# Designing a nanobody against a Sphingomonas DUF6894 protein

The target is a DUF6894 domain-containing protein from Sphingomonas.

Target sequence: MGAAHNRDDPDQARERRTCAFDYRFMRLYLLALFDQSGRIVDHRRLQAASVSLALAHANRRLCSLLKRAGRSRIDPRGRMDVLDENGMPVARVHCRDVLHSMS

Starting nanobody, numbered sequentially rather than by an antibody scheme: QVQLQESGGGLVQPGGSLRLSCAASGFTISDYIMYWVRQAPEKGLEWVSTIIGAGSYKYYKDSVKGRFTVSRDNAKNTLYLQMNSLKPEDAAQYYCAKQGPGGFYGEDLLGSRGQGTQVTVSS

Every structure and binding outcome here comes from computation, not from experiment.

## Mutant 1: Y57->P

The starting nanobody is the first incumbent, the design to beat. Its Y57, in CDR2, rests against target L30, H43 and R45. What happens when proline replaces it?

Prediction: Binding is about unchanged, so the incumbent stays. P57 only grazes target L30 and H43. Binder Y105 leaves target P89, while binder T50 gains a hydrogen bond to the target's N86 backbone, which may offset the lost packing.

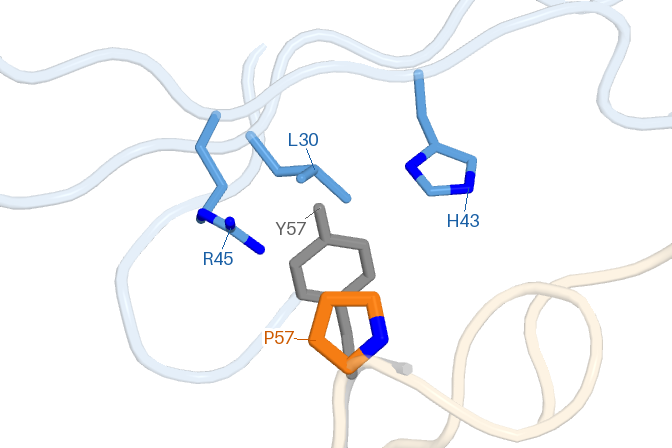
Y57->P beside target L30, H43 and R45, with the old side chain gray, the new one orange and target residues blue. Throughout, dashed lines are the polar contacts of just the one model drawn; some don't hold up in repeat predictions, and the text doesn't count them.

## Mutant 2: F104->L + Y105->F + L109->A

In CDR3, F104 lies against target P89 and R92, Y105 meets target M88 and P89, and L109 has no steady contact. Does trimming all three matter?

Prediction: The effect is neutral, and nothing is kept. L104 holds only target P89, whereas F105 spreads across P89, V90, A91 and R92. Binder P101 loses target S37. One ring appears to take over from another.

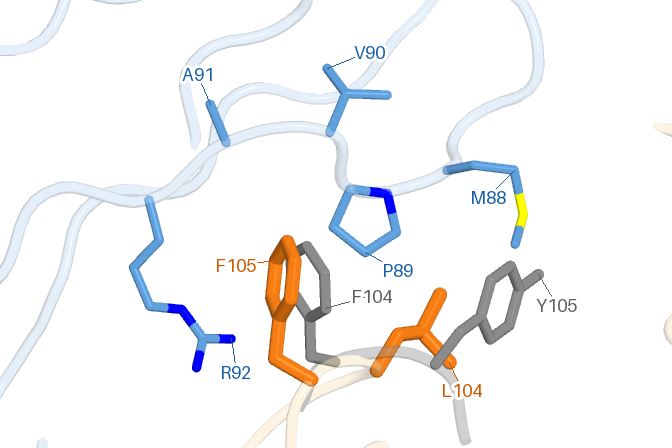
Y105->F + F104->L along target M88 to R92, with the old binder laid onto the new pose.

## Mutant 3: D31->G + Y32->T + Y57->K

In CDR1, D31 forms a salt bridge with target R39 and a backbone hydrogen bond with target I40. Binder Y32 covers target G38 and R39, and binder Y57 meets target L30, H43 and R45. How do glycine, threonine and lysine fare?

Prediction: Binding is reduced, and the complex cannot be modelled with confidence. Losing both the acid and the ring beside target R39 is a plausible cause, though no substitution is tested alone.

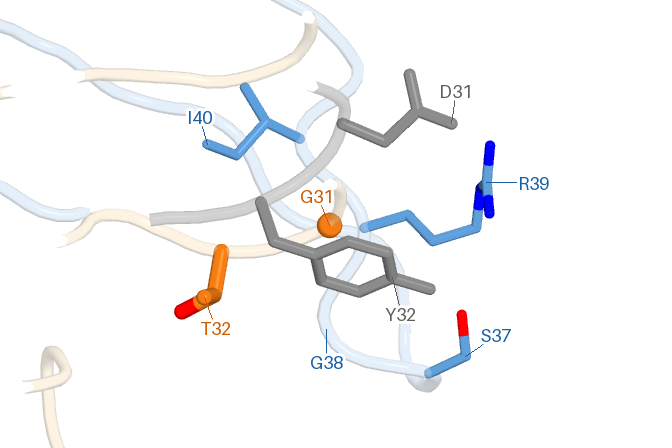
D31->G + Y32->T beside target S37, G38, R39 and I40.

## Mutant 4: T50->S + Y57->G + G100->T

CDR2's T50 brushes target G87, CDR3's G100 brushes target R79, and binder Y57 leans on target L30, H43 and R45. What follows from shrinking the CDR2 residues while enlarging the glycine?

Prediction: The effect is negative, with no reliable binding arrangement. Glycine might loosen CDR2, or branched threonine might strain CDR3.

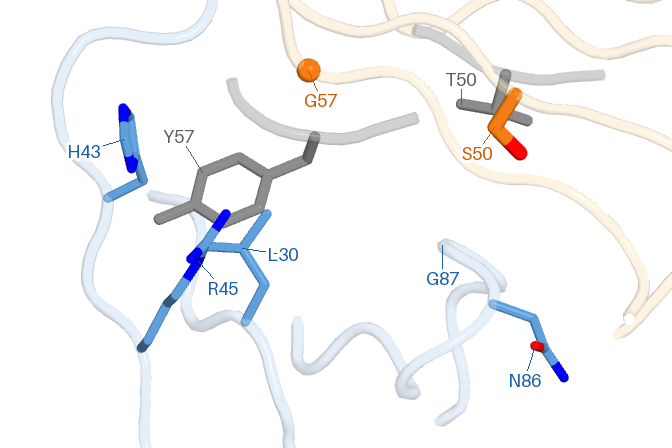
Y57->G + T50->S near target L30, H43, R45, N86 and G87.

## Mutant 5: Y32->W + Y59->H + Q99->F

Binder Y32 contacts target G38 and R39, and CDR2's Y59 lies along the target's E85 to G87 loop. CDR3's Q99 lightly touches target F34, G38 and R79. Do new rings suit these places?

Prediction: The mutant is expected to bind worse. Its placement is uncertain, so crowding by the larger W32 and F99 around target G38 is only a guess.

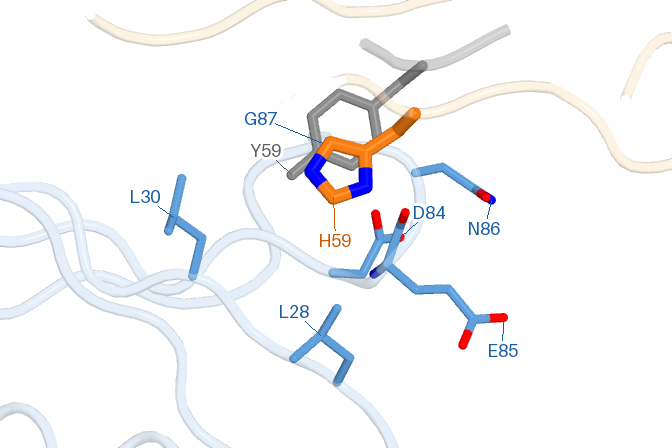
Y59->H beside target L28, L30 and D84 to G87.

## Mutant 6: Y57->V + Q99->E + F104->Q

Binder Y57 sits on target L30, H43 and R45, and binder F104 on target P89 and R92. Binder Q99 just reaches target F34, G38 and R79. What comes of removing two rings and adding an acid?

Prediction: Binding is reduced, and no dependable pose emerges. Any attraction between E99 and target R79 may be too small to repay the lost aromatic surface.

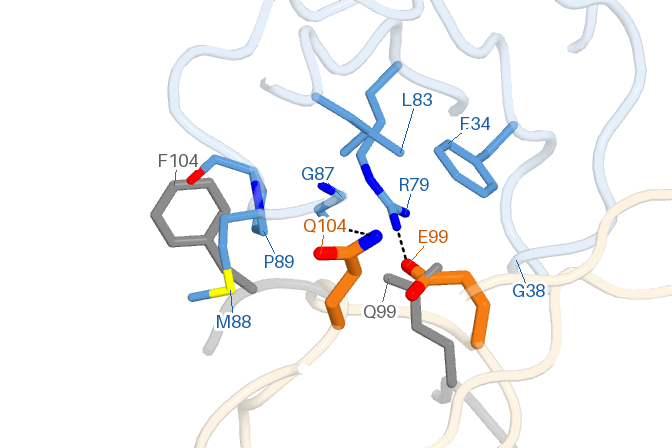
Q99->E + F104->Q among target F34, G38, R79, M88 and P89.

## Mutant 7: Q99->D + P101->Q + G102->Y

In CDR3, the backbones of P101 and G102 hydrogen-bond to target R79 and R92 respectively. P101 also meets target S37, while binder Q99 skims target F34, G38 and R79. How does the loop take three substitutions?

Prediction: The effect is negative, and the new contacts cannot be trusted. Proline restricts a backbone and glycine permits unusual turns, so replacing both could disturb the shape behind those bonds.

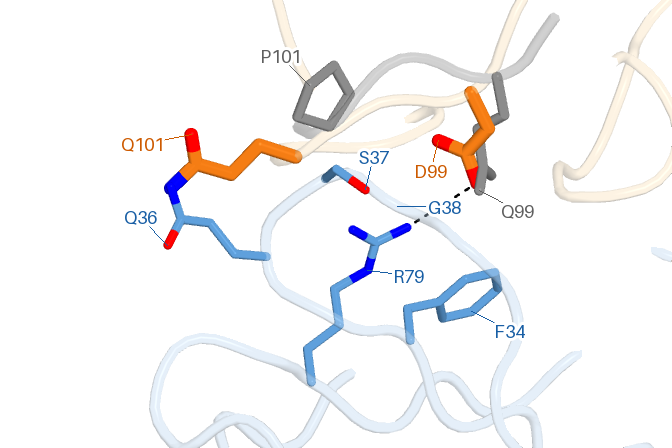
P101->Q + Q99->D near target F34, Q36, S37, G38 and R79.

## Mutant 8: D31->S + Y32->L + P101->R

Binder D31 pairs with target R39 and bonds to the target's I40 backbone. Binder Y32 rests on target G38 and R39, and binder P101 on target S37. What do serine, leucine and arginine do here?

Prediction: This mutant binds worse in the model, which finds no convincing pose. Removing an acid and adding a base probably suits the surroundings of target R39 and R79 poorly.

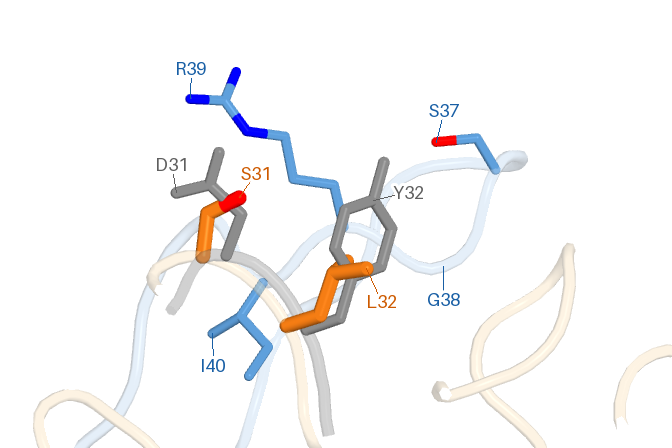
D31->S + Y32->L beside target S37 to I40, with the mutant laid onto the incumbent's pose.

## Mutant 9: Y59->N

Binder Y59 lays its ring against target E85, N86 and G87. How does a small amide compare?

Prediction: Binding is improved, and this mutant becomes the incumbent. Binder N59, T50 and Y35 now hydrogen-bond to the target backbone at E85, N86 and G87 respectively, and Y35 also meets target M88. Binder I52 loses target L30, and binder Y105 loses target P89. The smaller residue seems to let the target loop settle against polar partners.

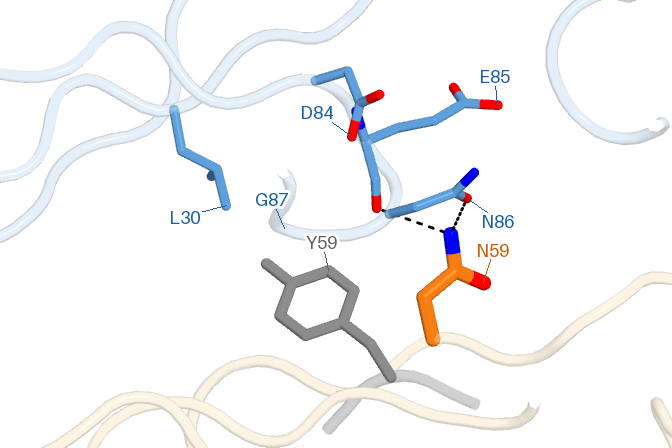
Y59->N beside target L30 and D84 to G87.

## Mutant 10: Y32->K + T50->I + N59->D

Binder T50 and N59 bond to the target backbone at N86 and E85, while Y32 is the CDR1 ring that started out against target G38 and R39. What happens with lysine at 32, isoleucine at 50 and aspartate at 59?

Prediction: Binding is greatly reduced, with no trustworthy pose. Isoleucine lacks threonine's hydroxyl, D59 may repel target E85, and K32 may repel target R39. Their shares cannot be separated.

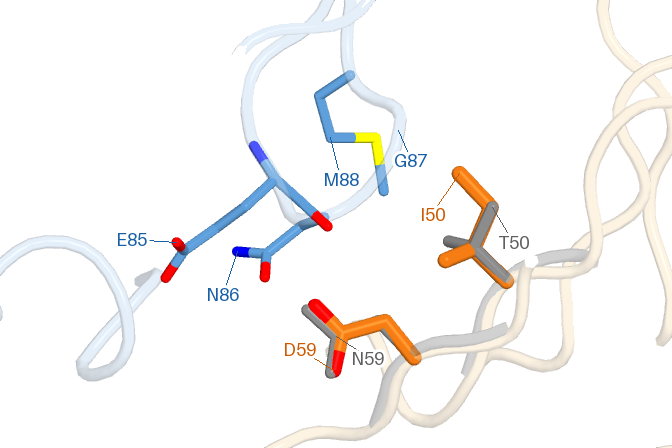
N59->D + T50->I beside target E85 to M88, with the mutant laid onto the incumbent's pose.

## Mutant 11: A54->D + G102->N

CDR2's A54 has no lasting target contact, and CDR3's G102 bonds through its backbone to target R92. What do two polar side chains change?

Prediction: The effect is positive, and both substitutions carry forward. D54 only brushes target H43, and N102 only brushes target R92. Elsewhere, the backbone of binder S56 bonds to target R45, and binder F104 reaches target V90. The benefit may be indirect, and neither substitution can claim it alone.

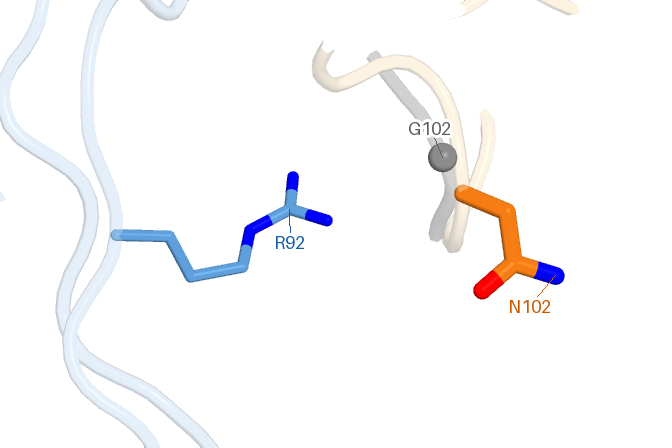
G102->N beside target R92.

## Mutant 12: G100->W

Binder G100 makes only glancing contact with target R79. What does the largest side chain do in its place?

Prediction: Binding is essentially unchanged, and the incumbent stands. W100 finds no steady partner, although the backbone of binder N102 bonds to target R92. The ring apparently adds bulk without adding interface.

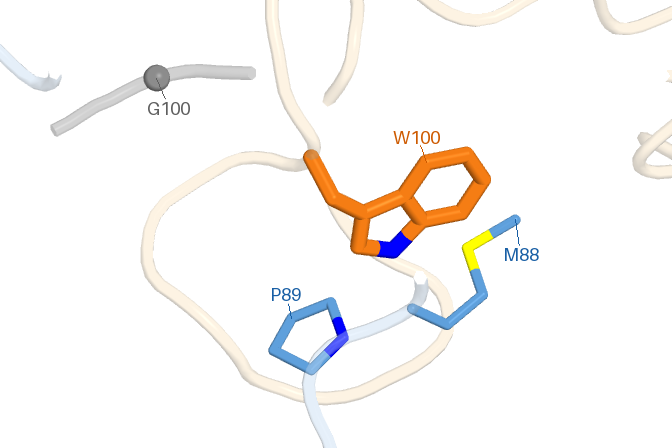
G100->W with target M88 and P89, the old binder laid onto the new pose.

## Mutant 13: Y57->M

In the incumbent, Y57 nestles against target L28, L30, R45 and E85, and hydrogen-bonds to the E85 backbone. Can methionine fill this role?

Prediction: The mutant is expected to bind far worse. M57 merely skims target L30, R45 and G87. Binder F104 loses target V90 and R92, though binder I52 regains target L30. Tyrosine was replaceable in mutant 1, so its importance probably comes from the broader packing and hydrogen bond it has since acquired.

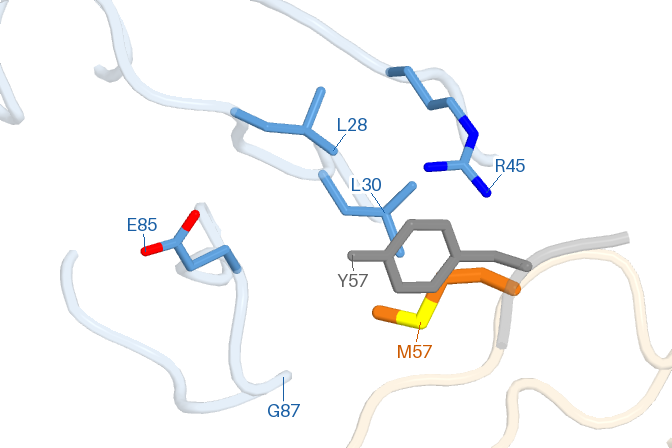
Y57->M among target L28, L30, R45, E85 and G87.

## Mutant 14: F104->G + Y105->F + L110->F

In CDR3, F104 covers target P89, V90, A91 and R92, while Y105 and L110 have no stable contacts. What follows from redistributing the rings?

Prediction: Binding is improved, making this the incumbent. G104 has no steady contact, but F105 lies on target P89, A91 and R92, and F110 reaches target M88. The backbone of binder N102 bonds to target R92. A similar handover to F105 was neutral in mutant 2, hinting at a role for F110 or G104, though neither is isolated.

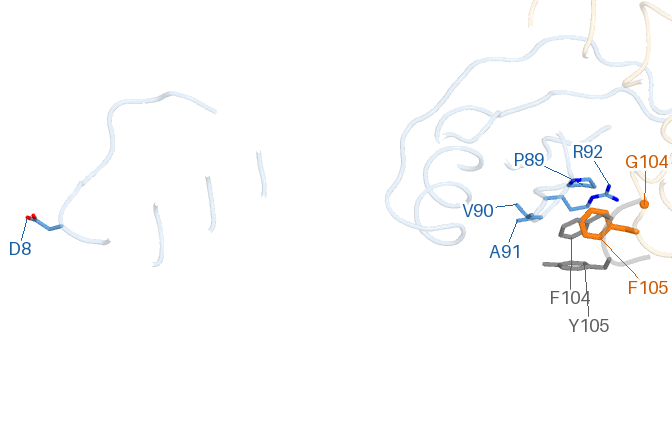
F104->G + Y105->F near target D8 and P89 to R92.

## Mutant 15: Y57->L + N102->D

Binder Y57 still contacts target L28, L30 and R45 and bonds to the target's E85 backbone. Binder N102 offers its backbone to target R92. How do leucine and aspartate compare?

Prediction: The effect is negative. D102 keeps the backbone bond, but L57 scarcely reaches target R45 and E85. Binder Q99 and F105 gain target F34 and V90 respectively, and binder I52 loses target H43. Given mutant 13, the missing tyrosine is the likelier cause.

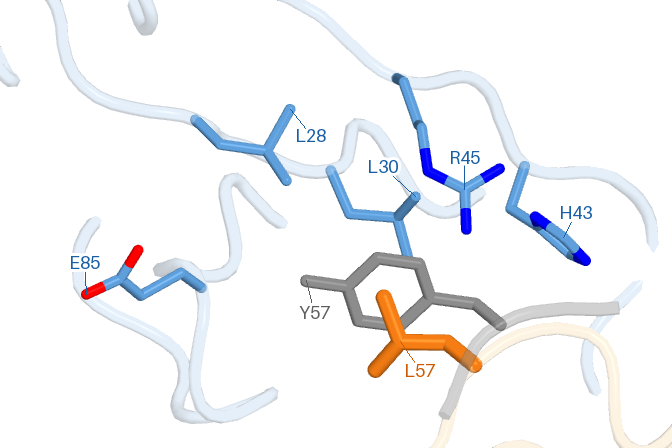
Y57->L among target L28, L30, H43, R45 and E85.

## Mutant 16: G100->Y

Binder G100 now has no consistent target contact. Does tyrosine make a difference?

Prediction: Binding is about the same, so the incumbent remains. Y100 has no steady partner either. Binder N59 and N102 gain hydrogen bonds to target N86 and R79 respectively, and binder F105 meets target V90, but binder P101 loses its bond to R79. These shifts may roughly cancel.

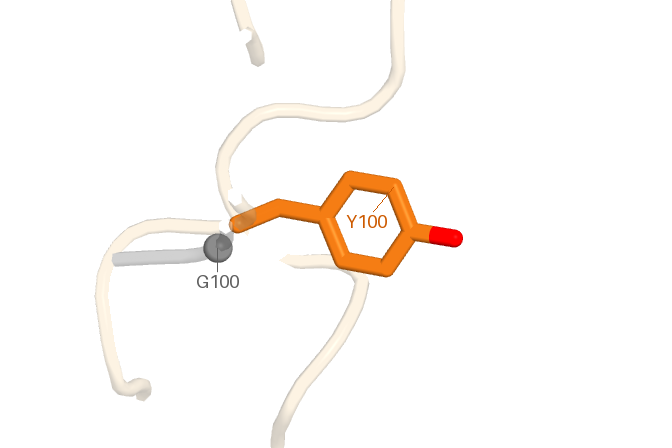
G100->Y, with no target residue close enough to be drawn.

## The resulting design

Mutant 14 is the best overall and is predicted to bind far better than the start. It carries A54->D + Y59->N + G102->N + F104->G + Y105->F + L110->F.

Final sequence: QVQLQESGGGLVQPGGSLRLSCAASGFTISDYIMYWVRQAPEKGLEWVSTIIGDGSYKNYKDSVKGRFTVSRDNAKNTLYLQMNSLKPEDAAQYYCAKQGPNGGFGEDLFGSRGQGTQVTVSS

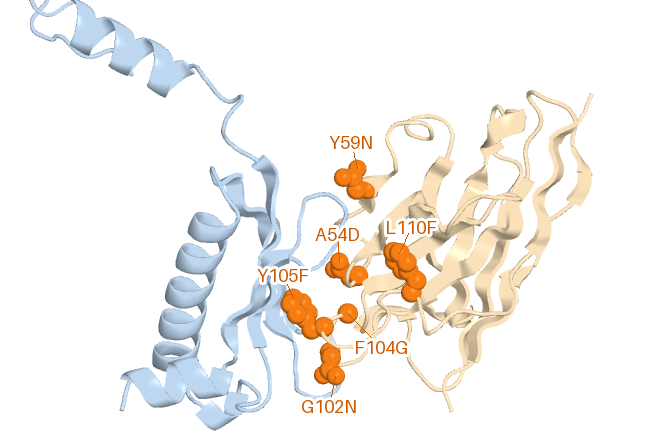
The whole final complex, with the target pale blue, the binder pale orange and side chains that differ from the start as orange spheres.

## What this target wants from a binder

Along the target's E85 to G87 loop, the predictions favor hydrogen-bond partners for the backbone: a small amide at binder 59 and hydroxyl-bearing T50 and Y35. They also favor tyrosine at binder 57, once it both bonds to that loop and covers target L28, L30 and R45.

On target M88 to R92, the preferred design places the aromatic rings of binder F105 and F110. At target R39, it keeps an acid and a ring, binder D31 and Y32, although these are only changed in combinations. The backbones of binder P101 and N102 engage target R79 and R92, and binder D54 is favored as a pair with N102.

The predictions argue against methionine or leucine in place of a well-seated Y57, and against combinations that strip the CDR1 contacts or bring like charges together. Large rings at binder 100 bring no predicted gain.